Target: Universal stress protein from Betaproteobacteria.

Target sequence: MSTYHQILVPVDGSPTSQKALDEAIRLAQLTGARLRLVHVVDELSYVNGFEPAMNYLNEIIPLMREAGEKLLAHERQKALDKGVEVDSVLIVEGPGRICDHVAEQARHVKADLIVVGSHGRRGIGRVLLGSDAEQIVRHAPVPVLVVRGGEAAA

Starting minibinder sequence: SDEEEMEALLEILELLERYNILSEKIVDRIERRMEEITKEQGKYSEDMEKGKRVIEVLRERIAAQ

Predicted complex (target, then binder):
Amino acid sequence: MSTYHQILVPVDGSPTSQKALDEAIRLAQLTGARLRLVHVVDELSYVNGFEPAMNYLNEIIPLMREAGEKLLAHERQKALDKGVEVDSVLIVEGPGRICDHVAEQARHVKADLIVVGSHGRRGIGRVLLGSDAEQIVRHAPVPVLVVRGGEAAA
Amino acid sequence: SDEEEMEALLEILELLERYNILSEKIVDRIERRMEEITKEQGKYSEDMEKGKRVIEVLRERIAAQ
């Protein structure tokens, strides 16, 4: 019988992202799958290339990298505490949308499932599916499990 | 333009908040520039209003360290 072997989990520290990770951990425990966590530092493209803002952005990129690594270390530990094999990747610099990076990572690790929260850090309240999650579903090369939170993140 | 710069500065403040980057130096520099733009324009923009709220949150977190 077929089962999941490699699950990709986009994470951003939001409540819905944390619920998605919890669900992915439970699935990994049931199936023996391993996890890859991915965090993409987004929204740099809007500021990128605007010369007055680039000085600030260049100053904070190393700090965002450090914060992203800490987030991933924390989220990896949650899986490790449950006996689940896990690794992670941080994407800070590079062109493309979050969904493009997620799709690329899914192909790279030969993921057979993506588990994603319905909203991210900028939750939009009553919208059923946040724009990043919608784009991930639209462009995913594999099945996607969307995990809903009870509340939108702020 | 000044409007474009104000919008970019607000985006940077929001990044600082999201990633919990607590640097008084960076916050102070951004606030100073946003205040300069507001003074030059002679009006208090929506982006400036949002920026002040984010700055208040960041400063509270810095003080709590």
């Amino acid at each position: 019988m077929s089962t999941y072997h490699q699950i990709l989990v986009p994470v951003d520290g939001s409540p819905t992202s944390q619920k998605a990770l919890d669900e992915a951990i439970r699935l990994a425990q049931l199936t023996g799958a391993r996890l890859r966590l991915v965090h993409v530092v987004d929204e740099l493209s809007y500021v990128n290339g605007f010369e007055p803002a680039m000085n600030y952005l260049n100053e904070i990129i190393p700090l965002m990298r450090e914060a992203g690594e800490k987030l991933l270390a924390h989220e990896r530990q949650k899986a490790l505490d449950k006996g689940v094999e896990v690794d992670s990747v941080l994407i800070v610099e590079g062109p493309g949308r979050i969904c493009d990076h997620v799709a690329e990572q899914a192909r790279h690790v030969k993921a057979d499932l993506i588990v994603v929260g319905s909203h991210g850090r900028r939750g939009i309240g009553r919208v059923l599916l946040g724009s990043d999650a919608e784009q991930i579903v639209r462009h995913a090369p594999v099945p996607v499990l969307v995990v809903r939170g009870g509340e939108a993140a702020a | 333009s000044d409007e474009e710069e104000m919008e970019a500065l607000l985006e940077i403040l929001e990044l600082l908040e999201r990633y919990n980057i607590l640097s008084e130096k960076i916050v102070d520099r951004i606030e100073r520039r946003m205040e300069e733009i507001t003074k030059e324009q002679g009006k208090y923009s929506e982006d400036m209003e949002k920026g002040k709220r984010v700055i208040e949150v960041l400063r509270e977190r810095i003080a709590a360290q």

All structures and binding effects here come from computation, not measurement.

## Candidate 1

Problem: What is L15N/Y19V/R29W likely to do to binding, with the starting binder as the baseline?

Solution: Likely diminish it. In the baseline, L15 meets target I60 and M64, Y19 hydrogen-bonds to target H39 amid nonpolar neighbours, and R29 forms a salt bridge with target E59. The candidate cannot be placed reliably, so losing these interactions is only a plausible explanation.

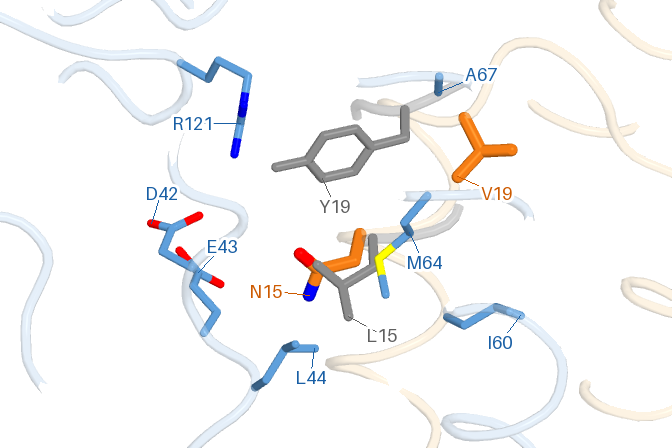
Y19V and L15N laid onto the earlier pose near target I60, M64 and A67, with old side chains gray, new ones orange and target residues blue. Each close-up shows one of several predicted models, with close polar atoms joined by dashes; the text goes by what most predictions agree on, which may be fewer bonds.

## Candidate 2

Problem: Could E11W/E14Q/I30L boost binding?

Solution: No, binding likely stays level. W11 removes a negative charge beside target E43, but Q14 gives up a salt bridge to target R122, so the effects may cancel. L30 touches target Y56, as I30 does.

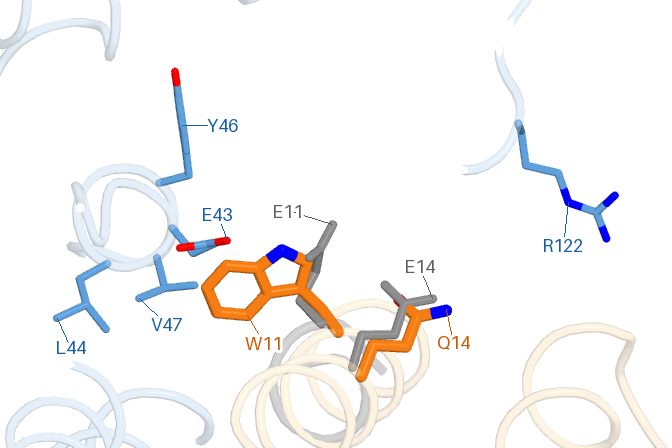
E11W and E14Q with target E43, Y46, V47 and R122.

## Candidate 3

Problem: Rank R29K against the baseline: which binds more strongly?

Solution: Neither; they are predicted to be equivalent. Lysine keeps the salt bridge to target E59, and losing arginine's contact with target Y56 seems to cost little.

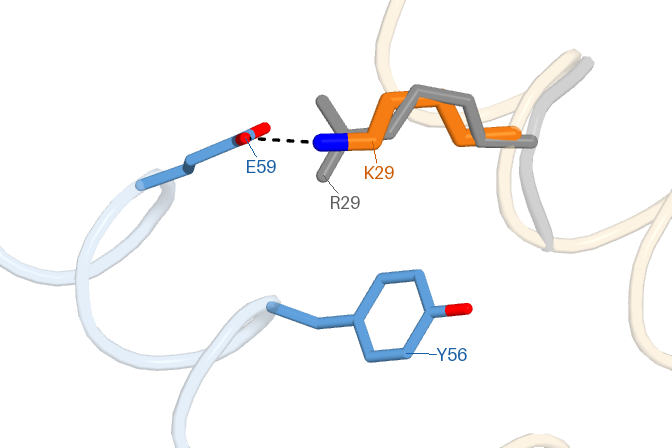
R29K with target Y56 and E59.

## Candidate 4

Problem: Is the E11T candidate a poorer binder than the baseline?

Solution: No, it is predicted to bind better and becomes the baseline. E11 touches target Y46 but sits near the like charge of target E43. Neutral threonine rests against target E43 and V47, probably relieving that repulsion.

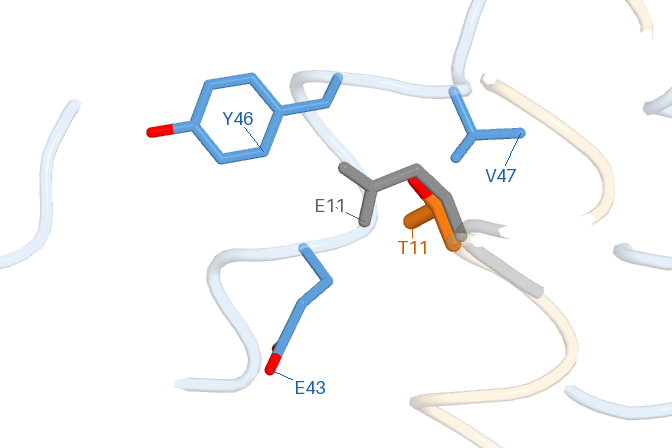
E11T with target E43, Y46 and V47.

## Candidate 5

Problem: What is E4G likely to do to binding?

Solution: Likely nothing, so the baseline stands. E4 lies against target F50, which glycine only grazes, suggesting that this side chain contributes little.

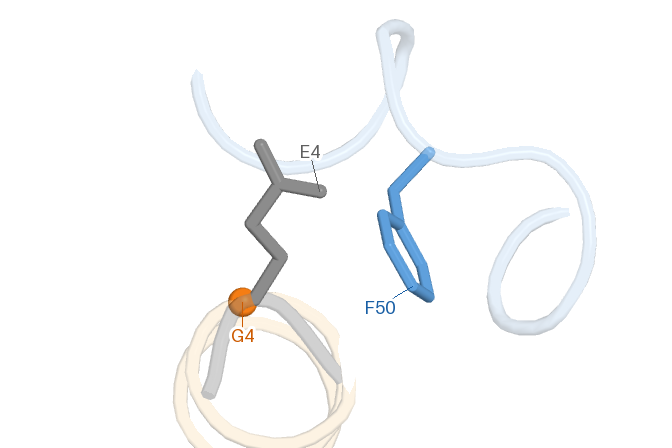
E4G with target F50.

## Candidate 6

Problem: Could E4M/E14K/L16M/I26L strengthen binding?

Solution: Yes, stronger binding is predicted, and all four mutations enter the baseline. Position 26 shifts from target I60 to Y56 and E59, while binder I21 picks up I60. M4 and M16 preserve contacts with target F50 and I60, K14 has no lasting partner, and binder R18 loses its salt bridge to target E43. Better nonpolar packing may explain the gain, but no mutation is isolated.

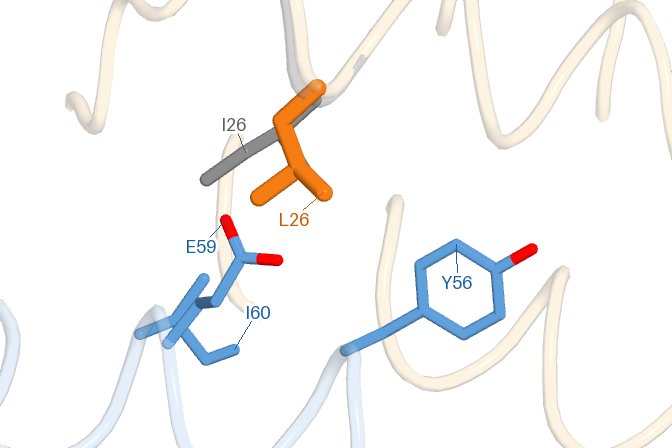
I26L with target Y56, E59 and I60.

## Candidate 7

Problem: Which binds more strongly, K39R or the baseline?

Solution: Neither, by prediction. Both side chains are positive, and neither engages the target from this spot on the binder's second helix.

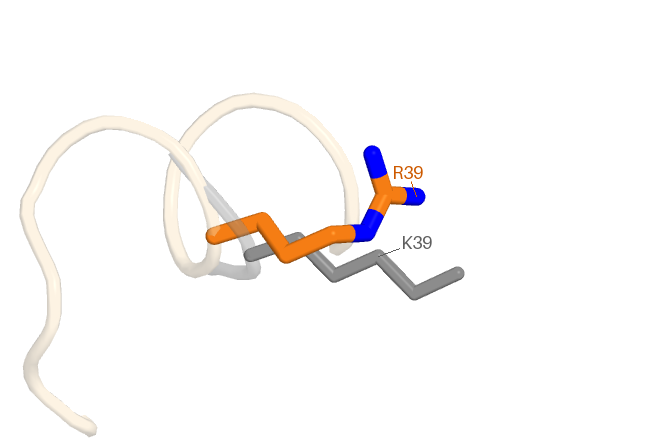
K39R, with no target residue near enough to draw.

## Candidate 8

Problem: Does R18K make a poorer binder than the baseline?

Solution: No, it is modelled as equivalent. R18 lies against the similarly charged target R121, whereas lysine pairs with target E43. That salt bridge brings no evident benefit.

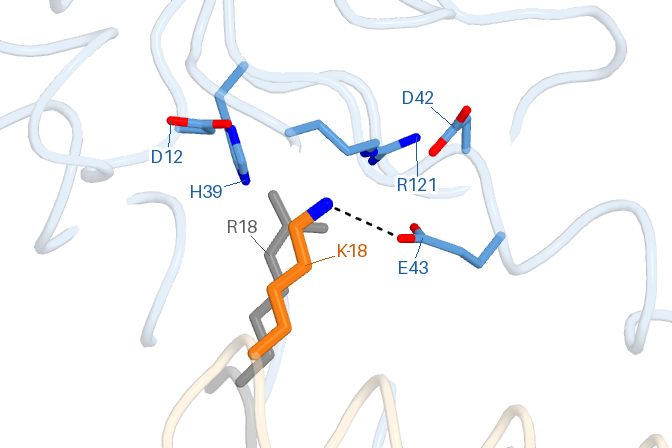
R18K with target E43 and R121.

## Candidate 9

Problem: What is R18Q/S23N/Q41M likely to do to binding?

Solution: It is expected to diminish it. Q18 stays against target R121 without the charge conflict, while binder positions 23, in a loop, and 41, on the second helix, remain without stable target partners. The contacts do not explain the decline.

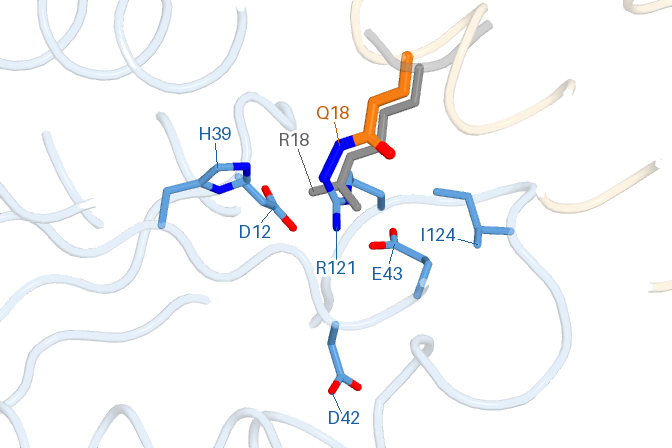
R18Q with target H39, E43 and R121.

## Candidate 10

Problem: Could T11L/K14E/Y44P boost binding?

Solution: No, predicted binding stays level. L11 gives up threonine's hydrogen bond to target Y46 but touches target E43 and V47, and binder R18 regains its salt bridge to E43, perhaps compensating. Binder positions 14 and 44 hold no lasting contact either way.

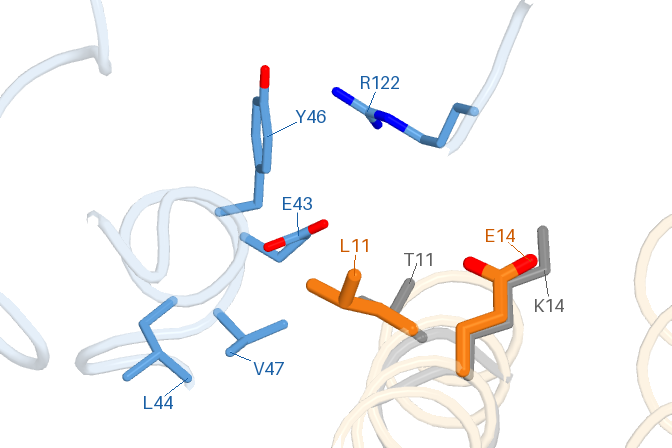
T11L and K14E with target E43, Y46, V47 and R122.

## Candidate 11

Problem: Rank L9A against the baseline: which binds more strongly?

Solution: The baseline, by a wide predicted margin. L9, on the binder's first helix, leans on target Y56, and alanine appears too short to reach the ring. Contact with target I60 also passes from binder M16 to I12, hinting at a shifted fit.

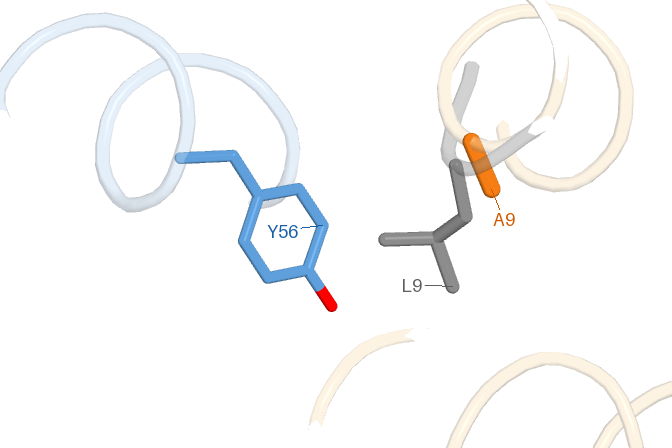
L9A with target Y56.

## Candidate 12

Problem: Is M4G/L9N/R18Q a poorer binder than the baseline?

Solution: No, it is predicted to bind better, and it becomes the baseline. G4 and N9 retain only light contact, with target F50 and with target A53 and Y56 respectively. Q18 meets target R121 without repelling it, which may help. However, R18Q also appears in the unfavourable candidate 9, so the gain belongs to the combination.

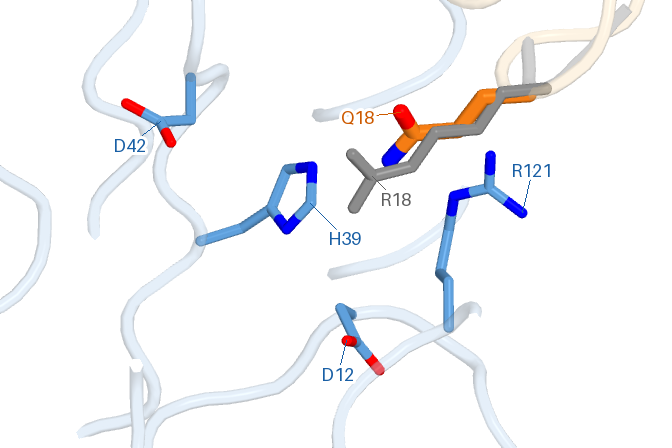
R18Q with target H39, D42 and R121.

## Candidate 13

Problem: What is S1Q/K14R/R29E likely to do to binding?

Solution: Likely nothing. Position 1 still skims target F50, R14 puts positive charge near target R122, and E29 keeps contact with target Y56 but loses the salt bridge to target E59. These charges seem to matter little here.

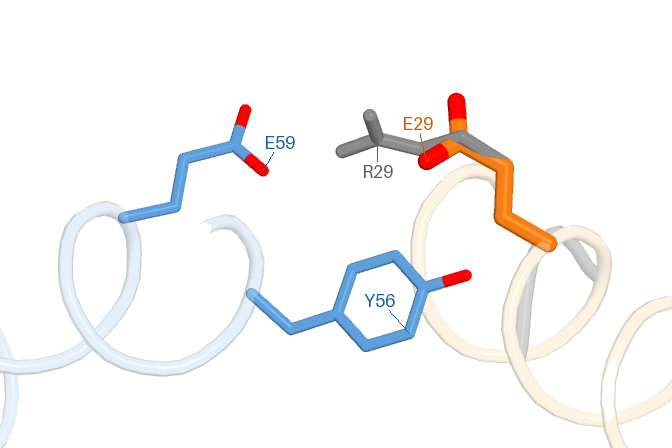
R29E with target Y56 and E59.

## Candidate 14

Problem: Could G4V/I12F/R29S tighten binding?

Solution: No, it is predicted to reduce binding sharply, and no reliable bound arrangement emerges. Baseline I12 nestles among target V47, Y56 and L57, where phenylalanine may not fit. Serine is also unlikely to replace R29's contacts with target Y56 and E59, and V4 adds bulk near target F50, so the cause is uncertain.

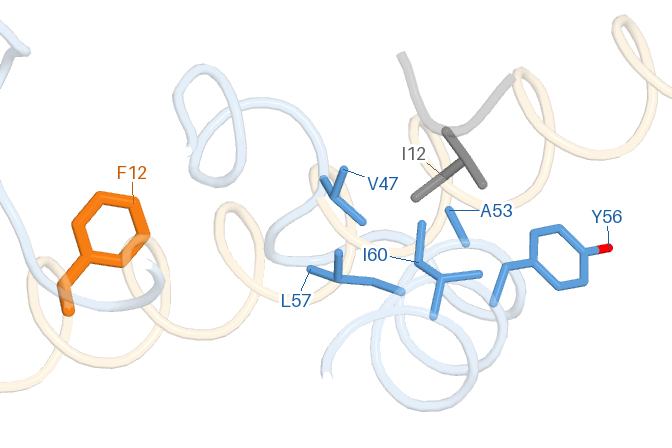
I12F laid onto the earlier pose among target V47, Y56 and L57.

## Candidate 15

Problem: Which binds more strongly, S1M/A8F/Q18S/R29N or the baseline?

Solution: The baseline is predicted to be far stronger. F8 meets target A53 in place of F50, and binder I12 loses target V47 and L57, as though the ring displaces the helix. M1, S18 and N29 also lose their predecessors' contacts and may share the blame.

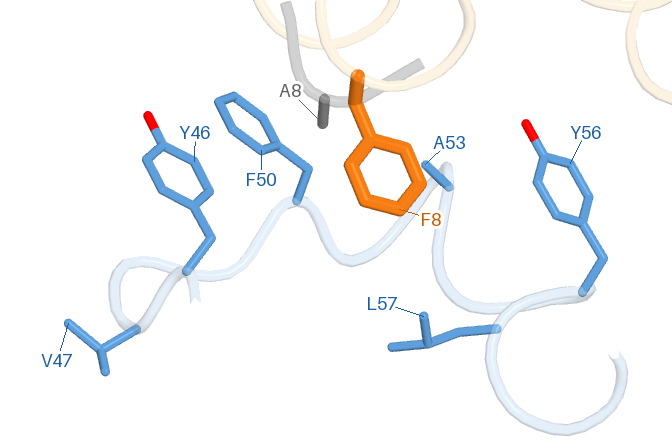
A8F with target V47, F50, A53 and L57.

## Candidate 16

Problem: Is the L26Y candidate a poorer binder than the baseline?

Solution: Yes, it is modelled as poorer. Tyrosine keeps target Y56, reaches target I60 and hydrogen-bonds to target E59. Meanwhile, binder L15 and M16 lose I60, and binder R29 loses its salt bridge. The larger ring seems to gain contacts at its neighbours' expense.

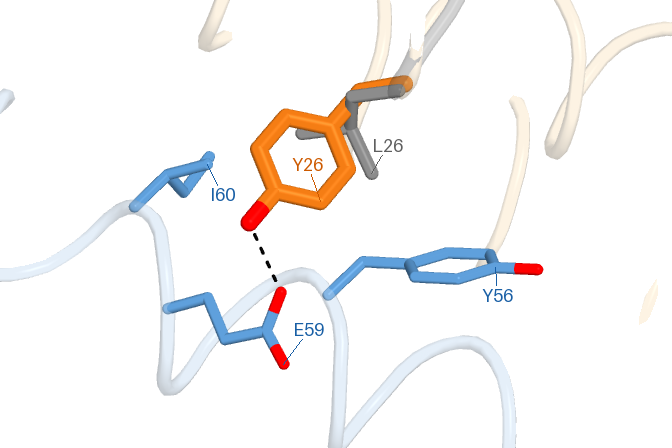
L26Y with target Y56, E59 and I60.

## Candidate 17

Problem: What is N9A/Q18R/Y44I likely to do to binding?

Solution: A large loss is predicted. A9 drops the light contacts with target A53 and Y56, R18 pairs with target E43 but restores like charge beside target R121, and I44 stays unengaged. Binder I12, L15 and Y19 also lose some packing. The echo of candidate 11 makes A9 a suspect, though it is not isolated here.

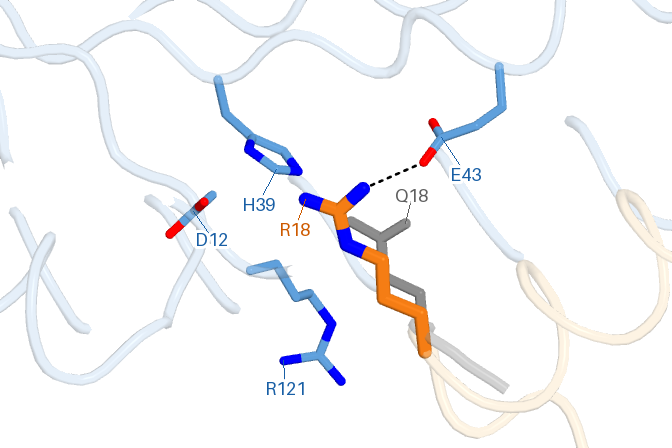
Q18R with target H39, E43 and R121.

## Candidate 18

Problem: Could A8W/E17D/Q18L/R33L boost binding?

Solution: No, predicted binding falls steeply, and the binder's placement becomes uncertain. Tryptophan may crowd the space where A8 meets target F50, and leucine may suit target R121 less than polar Q18 does. Baseline R33 only brushes target P52 and Y56, and E17 has no stable partner, but neither mutation can be ruled out.

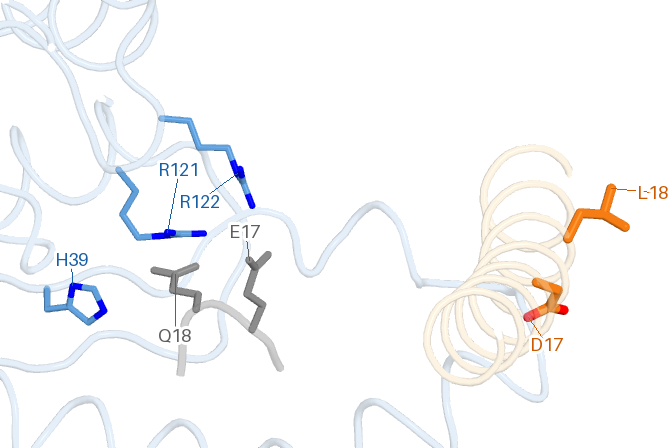
Q18L and E17D laid onto the earlier pose near target H39, R121 and R122.

## What this target wants

The best design is candidate 12, which carries E4G/L9N/E11T/E14K/L16M/R18Q/I26L and is predicted to bind far better than the start.

Final sequence: SDEGEMEANLTILKLMEQYNILSEKLVDRIERRMEEITKEQGKYSEDMEKGKRVIEVLRERIAAQ

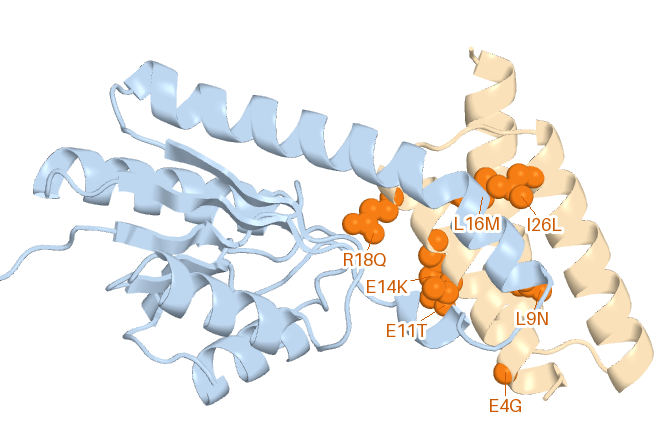
The final complex, with the target pale blue, the binder pale orange and side chains that differ from the start as orange spheres.

The predictions favour a largely nonpolar binder face. On the first helix, small A8 meets target F50, I12 fits among target V47, Y56 and L57, and L15 and M16 cover target I60. Binder Y19 offers a hydrogen bond to target H39 and a ring for target V41, M64 and A67. Loop residue I21 covers target I60, L63 and M64, while L26, R29 and I30 on the second helix gather around target Y56.

They also favour a neutral residue at binder position 11, beside target E43, and glutamine at 18 in the company of G4 and N9. The salt bridge from position 29 appears dispensable. The clearest things to avoid are alanine at 9 and tyrosine at 26. Large aromatics at 8 or 12, and replacing L15 and Y19, also look unfavourable, though that evidence comes only from combined mutations.